Interviewer: A proline in a loop of the target, a DUF2487 domain-containing protein, lies where the first and third helices of our 79-residue minibinder meet its surface.

The target sequence is: MKFHAEDADRFLQSKDYIDTAIIPLVGIDANQIKQTVSLGEFTILVAEELERQLKGRVFLFPSHTYVEINDRKLEDIFTMKQSLEDHFQHVVLISSDHGWKEHEPVSESLFLLKPVPLEHLKVELKQKIVQDSVEQILNFLLQKWNPS

The starting binder is: SMSEKEIKELIKKIFARYGQEEGVTNRRVKKTYKLLKRLKNEGDYSDELTWYFDTAINLMKIILKEFENLKLATGIEQD

How do they fit together?

Designer: All structures and binding changes here come from computer prediction rather than measurement. That proline is P117, and binder F15, W51 and T55 rest against it. Binder G19, Q20 and E21, where the first helix runs into a loop, meet the target around H120 and K122. The binder's third helix stretches from target Q35 to a charged patch formed by K128, D132 and E135.

Interviewer: Suppose L59W goes into the binder. What happens?

Designer: Binding is predicted to weaken. L59, on the third helix, sits against target V116. With tryptophan there, the candidate has no reliable placement on the target. The double ring may be too bulky for this hydrophobic spot.

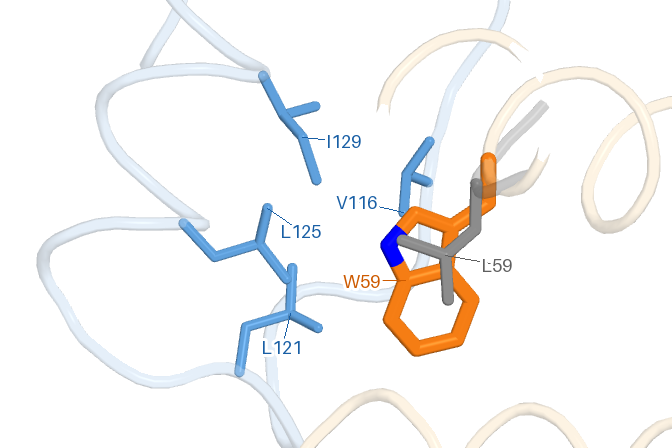
L59W near target V116, L121, L125 and I129, with the old side chain gray, the new one orange and target residues blue. In every panel, a dashed line is a polar contact in that particular model; the text counts only contacts that most of the models share.

Interviewer: Would you expect N58M to help the binder engage?

Designer: No, I'd expect it to hinder. N58 lies against target K114 and hydrogen-bonds to the backbone of P115. Methionine lacks the amide for that bond, which may be why the modelled complex becomes uncertain.

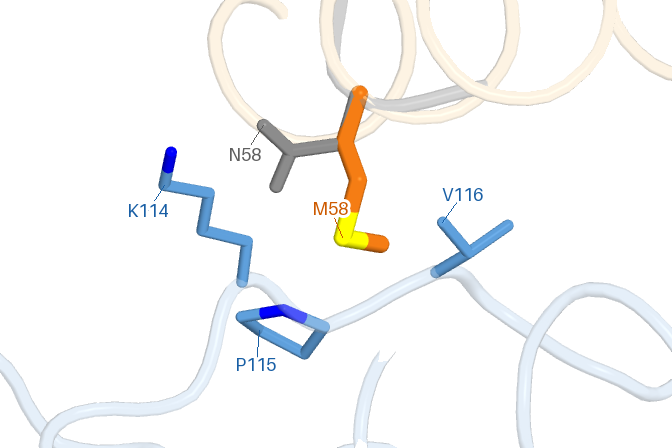
N58M laid onto the earlier design's pose, beside target K114, P115 and V116.

Interviewer: I'm thinking about E21D+T55S. Worth it?

Designer: Not for binding, where little change is predicted. The shorter D21 keeps the salt bridge to target K122 but stops packing against K122 and L125. S55 trades threonine's packing on target P115 and P117 for a hydrogen bond to the P115 backbone. Elsewhere, binder L59 gains target L125, W51 loses Q35, and N58 loses K114 and P115. The changes may offset each other, and neither swap is kept.

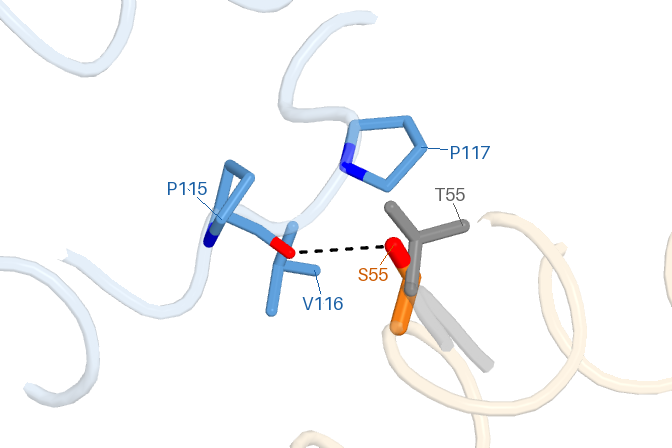
T55S with target P115, V116 and P117.

Interviewer: Does L59E push affinity up or down, in your opinion?

Designer: Down, by prediction, and no trustworthy arrangement emerges. Leucine offers target V116 a nonpolar surface, whereas glutamate would probably have to shed water there without a compensating charge.

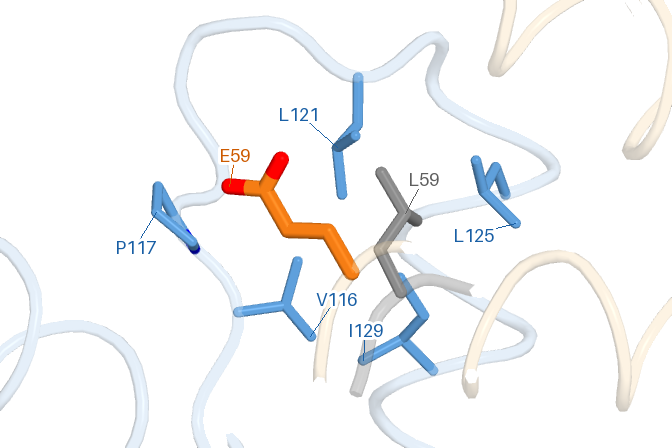
L59E overlaid on the earlier pose, with target V116, P117, L121, L125 and I129.

Interviewer: Would you label Q20W+L59V a gain, a loss or neutral?

Designer: A predicted loss. Tryptophan removes the glutamine that hydrogen-bonds to the backbone of target H120, while valine has less reach toward V116. The new contacts are unclear, and either swap could be responsible.

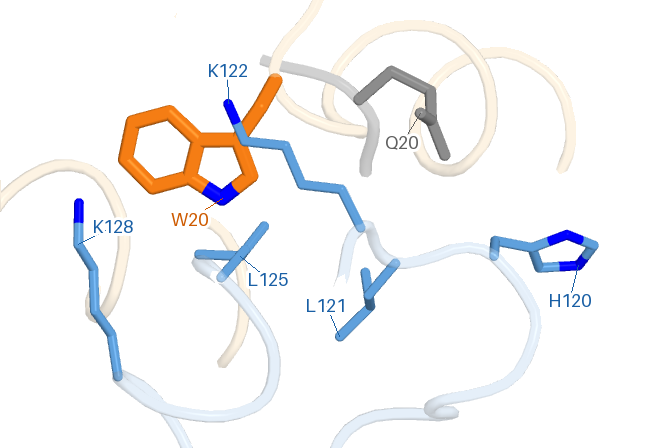
Q20W placed on the earlier pose, near target H120, L121, K122, L125 and K128.

Interviewer: What if the binder carries N58I+L59F?

Designer: Its modelled binding falls, with no settled position on the target. Isoleucine's side chain cannot replace the hydrogen bond to target P115, and phenylalanine may crowd V116. I can't separate those effects.

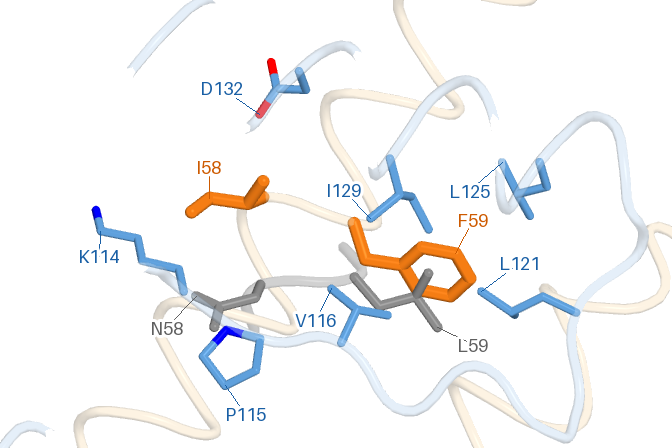
N58I+L59F amid target residues including K114, P115, V116 and L121.

Interviewer: Should G19L+E48H help engagement?

Designer: No, it is predicted to hurt. Binder G19 makes a backbone-to-backbone hydrogen bond with target K122, while E48, on the third helix, only grazes Q32. A side chain at 19 might obstruct that close approach, but the candidate's geometry is uncertain and the histidine may contribute.

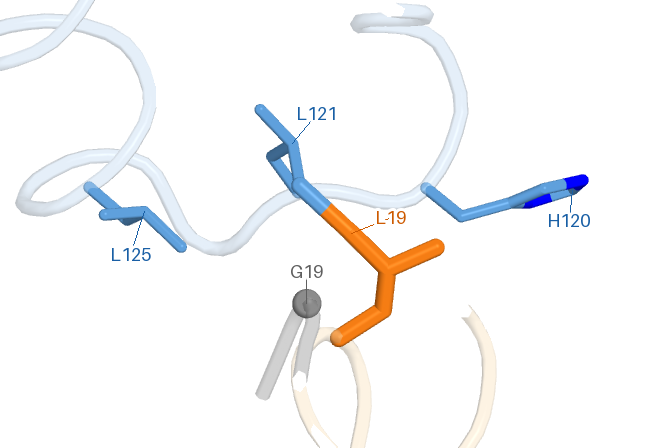
G19L beside target H120, L121 and L125.

Interviewer: Is Y18N worth making?

Designer: Probably not, as binding is predicted to fall. Y18, on the first helix, only brushes target L125, so its contacts don't explain why the candidate has no dependable fit. Perhaps the ring supports the binder's own fold.

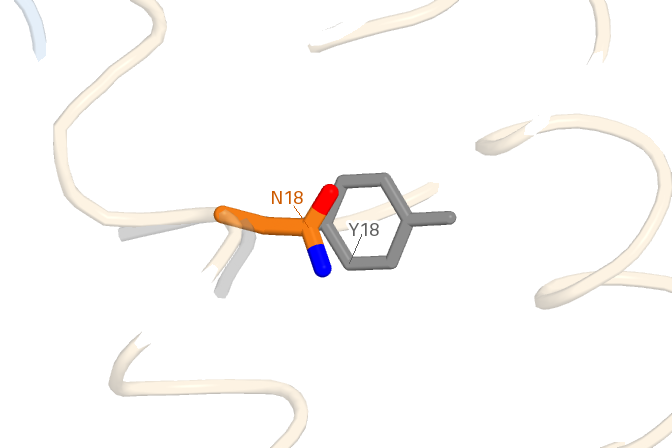
Y18N, with no target residue close enough to draw.

Interviewer: Which way does G19Y+Q20S move affinity?

Designer: Down, in the prediction, leaving the docking unresolved. These neighbouring binder residues hydrogen-bond to the target backbone at K122 and H120. Tyrosine may not fit where glycine does, and serine may be too short to stand in for glutamine.

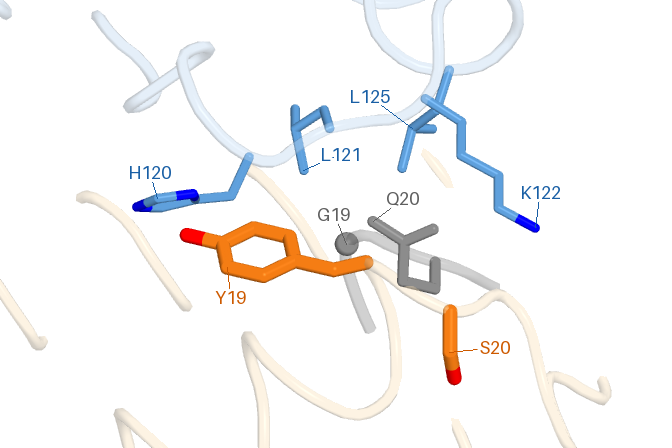
G19Y+Q20S with target H120, L121, K122 and L125.

Interviewer: Gain, loss or neutral for E21K+E66Q?

Designer: A computed loss, without a credible bound structure. Binder E21 and E66 form salt bridges with target K122 and K128 respectively. The candidate reverses the first charge and neutralizes the second. Repulsion from K122 is plausible, though the pair doesn't isolate it.

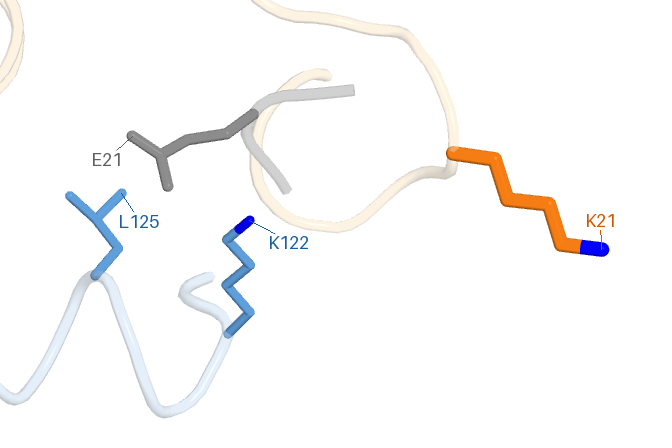
E21K superimposed on the earlier pose, next to target K122 and L125.

Interviewer: Suppose we introduce E21P. What then?

Designer: Weaker binding is expected, and the binder's placement becomes doubtful. Glutamate lies along target K122 and L125 and pairs with the lysine's charge. Proline has no charge and restricts the loop's backbone, and either could matter.

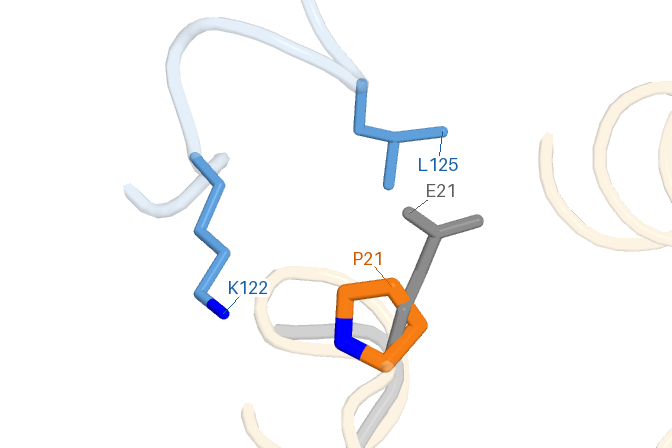
E21P near target K122 and L125.

Interviewer: Would you expect L59F+I62E to help?

Designer: No, predicted engagement is poorer. Binder L59 touches target V116, and I62, a turn further along, touches I129 and D132. No clear complex emerges, but an acid next to D132 seems unfavourable, and the ring at 59 may also fit badly.

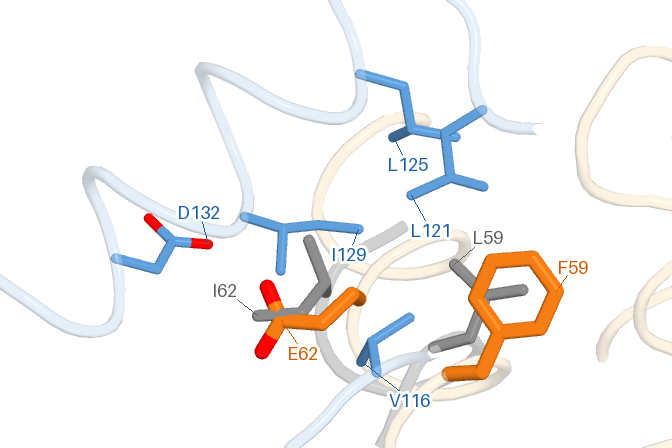
L59F+I62E with target V116, L121, L125, I129 and D132.

Interviewer: How about G19I alone? Worth it?

Designer: Probably not. Computed binding drops, and the fit is unreliable. This isolates the glycine whose backbone bonds to target K122. Since the leucine and tyrosine candidates also fall, I infer that this helix end needs glycine's small size or its unusual backbone angles.

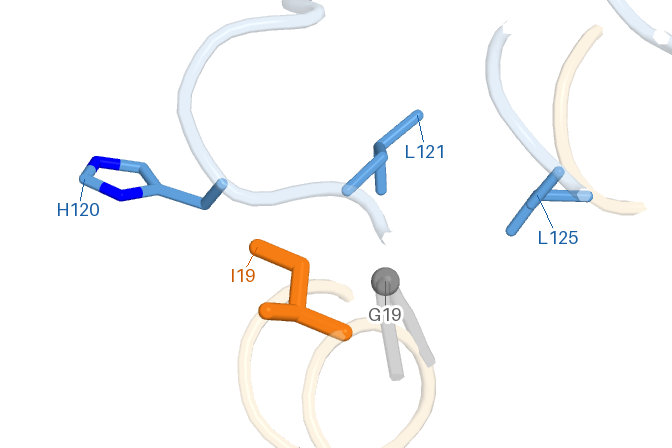
G19I alongside target H120, L121 and L125.

Interviewer: What's your view of Q20E+W51A, affinity up or down?

Designer: Down, as modelled, with no convincing binding mode. Binder W51 spreads across target Q35, S38, L39 and P117, a surface alanine cannot cover. Glutamate at 20 also lacks glutamine's hydrogen-bond donor for the H120 backbone, so both may contribute.

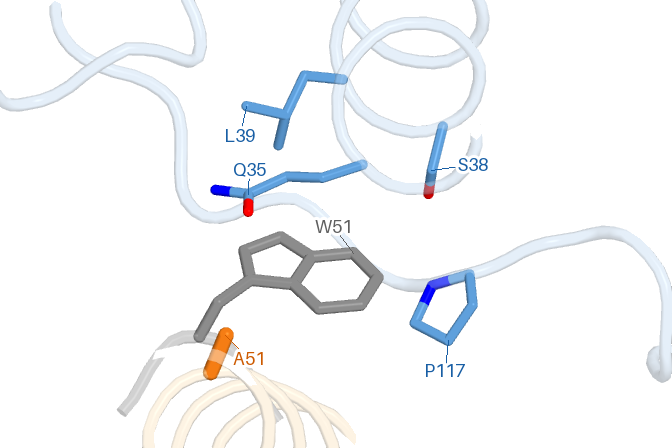
W51A facing target Q35, S38, L39 and P117.

Interviewer: And how do you label W51E?

Designer: A predicted loss, this time attributable to position 51 alone. A flexible acid replaces the broad ring lying between target L39 and P117. Its contacts can't be assigned, but together with the alanine candidate it suggests a need for a large, mostly nonpolar side chain.

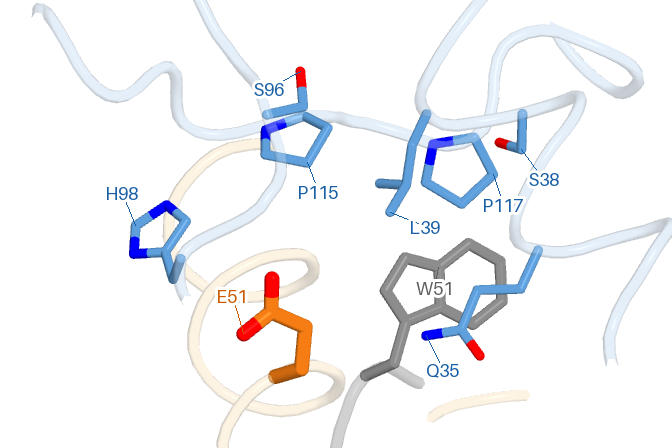
W51E among target residues including Q35, S38, L39 and P117.

Interviewer: If N69K is introduced, what happens to binding?

Designer: It is predicted to improve. N69, further along the third helix, has no consistent target contact. Lysine only skims target E135, and binder E66 loses its salt bridge to K128, so the contacts don't readily explain the gain. Positive charge may suit the acidic patch around D132 and E135. This candidate replaces the start as the best design so far.

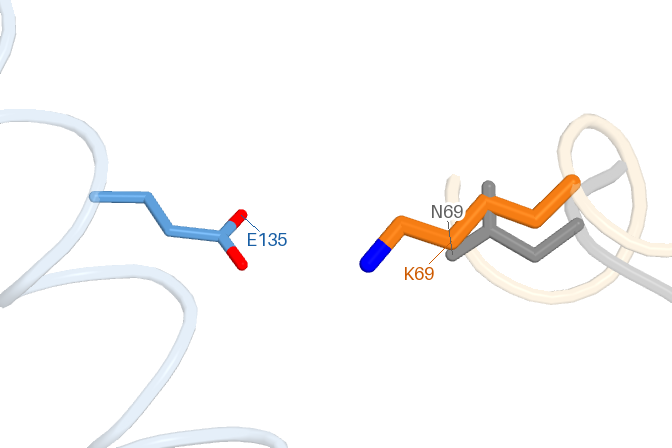
N69K with target E135.

Interviewer: On top of that, would I62F help engagement?

Designer: Yes, and the predicted gain is large. In the best design so far, I62 rests on target I129. Phenylalanine reaches L125, K128 and D132 as well, probably filling the space along that helix more completely. Binder F15 also gains target H120, and E21 gains packing and a salt bridge with K122 while leaving L125. Binder W51 and T55 both lose P117. The swap is carried forward with N69K.

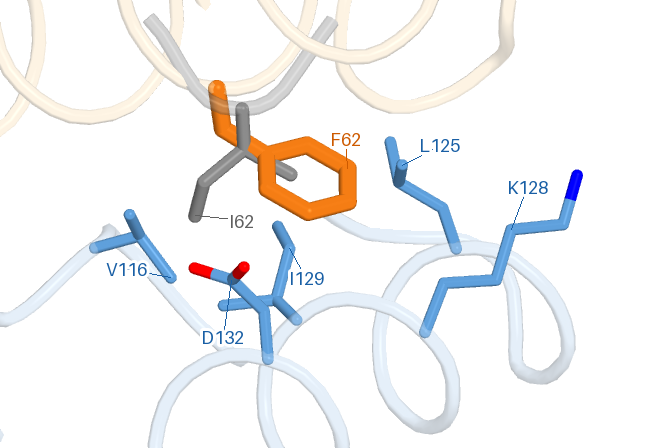
I62F beside target V116, L125, K128, I129 and D132.

Interviewer: Is it worth adding E48L+I63F?

Designer: Probably yes, since a gain is predicted. Binder E48 hardly reaches target Q32 and Q35, whereas leucine settles against K34 and Q35, whose side chains have nonpolar stems. I63 has no persistent partner, but phenylalanine reaches target L125. Binder E21 regains L125 and forms a salt bridge with K128, and K65 packs against D132, although Y52 loses a hydrogen bond to target K34. Added packing may explain the gain, but neither swap can take sole credit. Both stay.

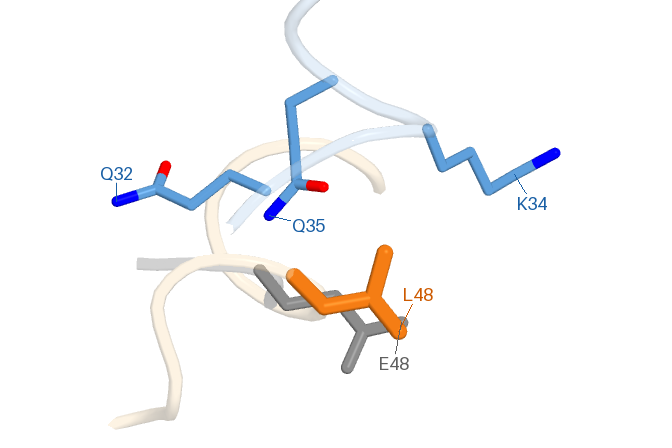
E48L near target Q32, K34 and Q35.

Interviewer: Which design comes out best overall?

Designer: The one carrying E48L+I62F+I63F+N69K. It is predicted to bind far better than the start, with a confidently modelled interface.

Its sequence is: SMSEKEIKELIKKIFARYGQEEGVTNRRVKKTYKLLKRLKNEGDYSDLLTWYFDTAINLMKFFLKEFEKLKLATGIEQD

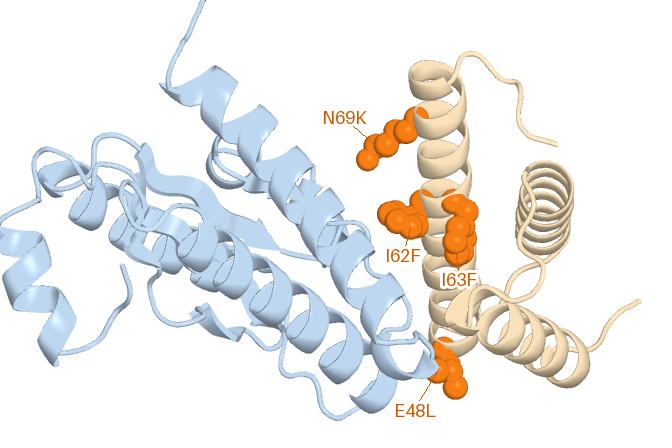
The whole final complex, with the target pale blue, the binder pale orange and the side chains changed by E48L+I62F+I63F+N69K as orange spheres.

Interviewer: So what does this target want from a binder?

Designer: The predictions favor a hydrophobic face on the third helix, sized to each position. The clearest gain is phenylalanine at 62, against target L125 and I129. Leucine at 48 and phenylalanine at 63 are supported as a pair. Tryptophan suits 51, where it ends up against target K34, Q35 and S38 and hydrogen-bonds to S38. Leucine remains preferred at 59, finally touching target L121.

Around that face, they favor glycine at 19, glutamine at 20 and asparagine at 58 for hydrogen bonds to the target backbone, though Q20 is never varied alone. They also favor an acid at 21 for target K122, and lysines at 65 and 69, which both pair with target D132 in the final model.

They argue against bulk at 19, aromatic rings or an acid at 59, methionine at 58, and giving up binder Y18, W51 or the negative charge at 21.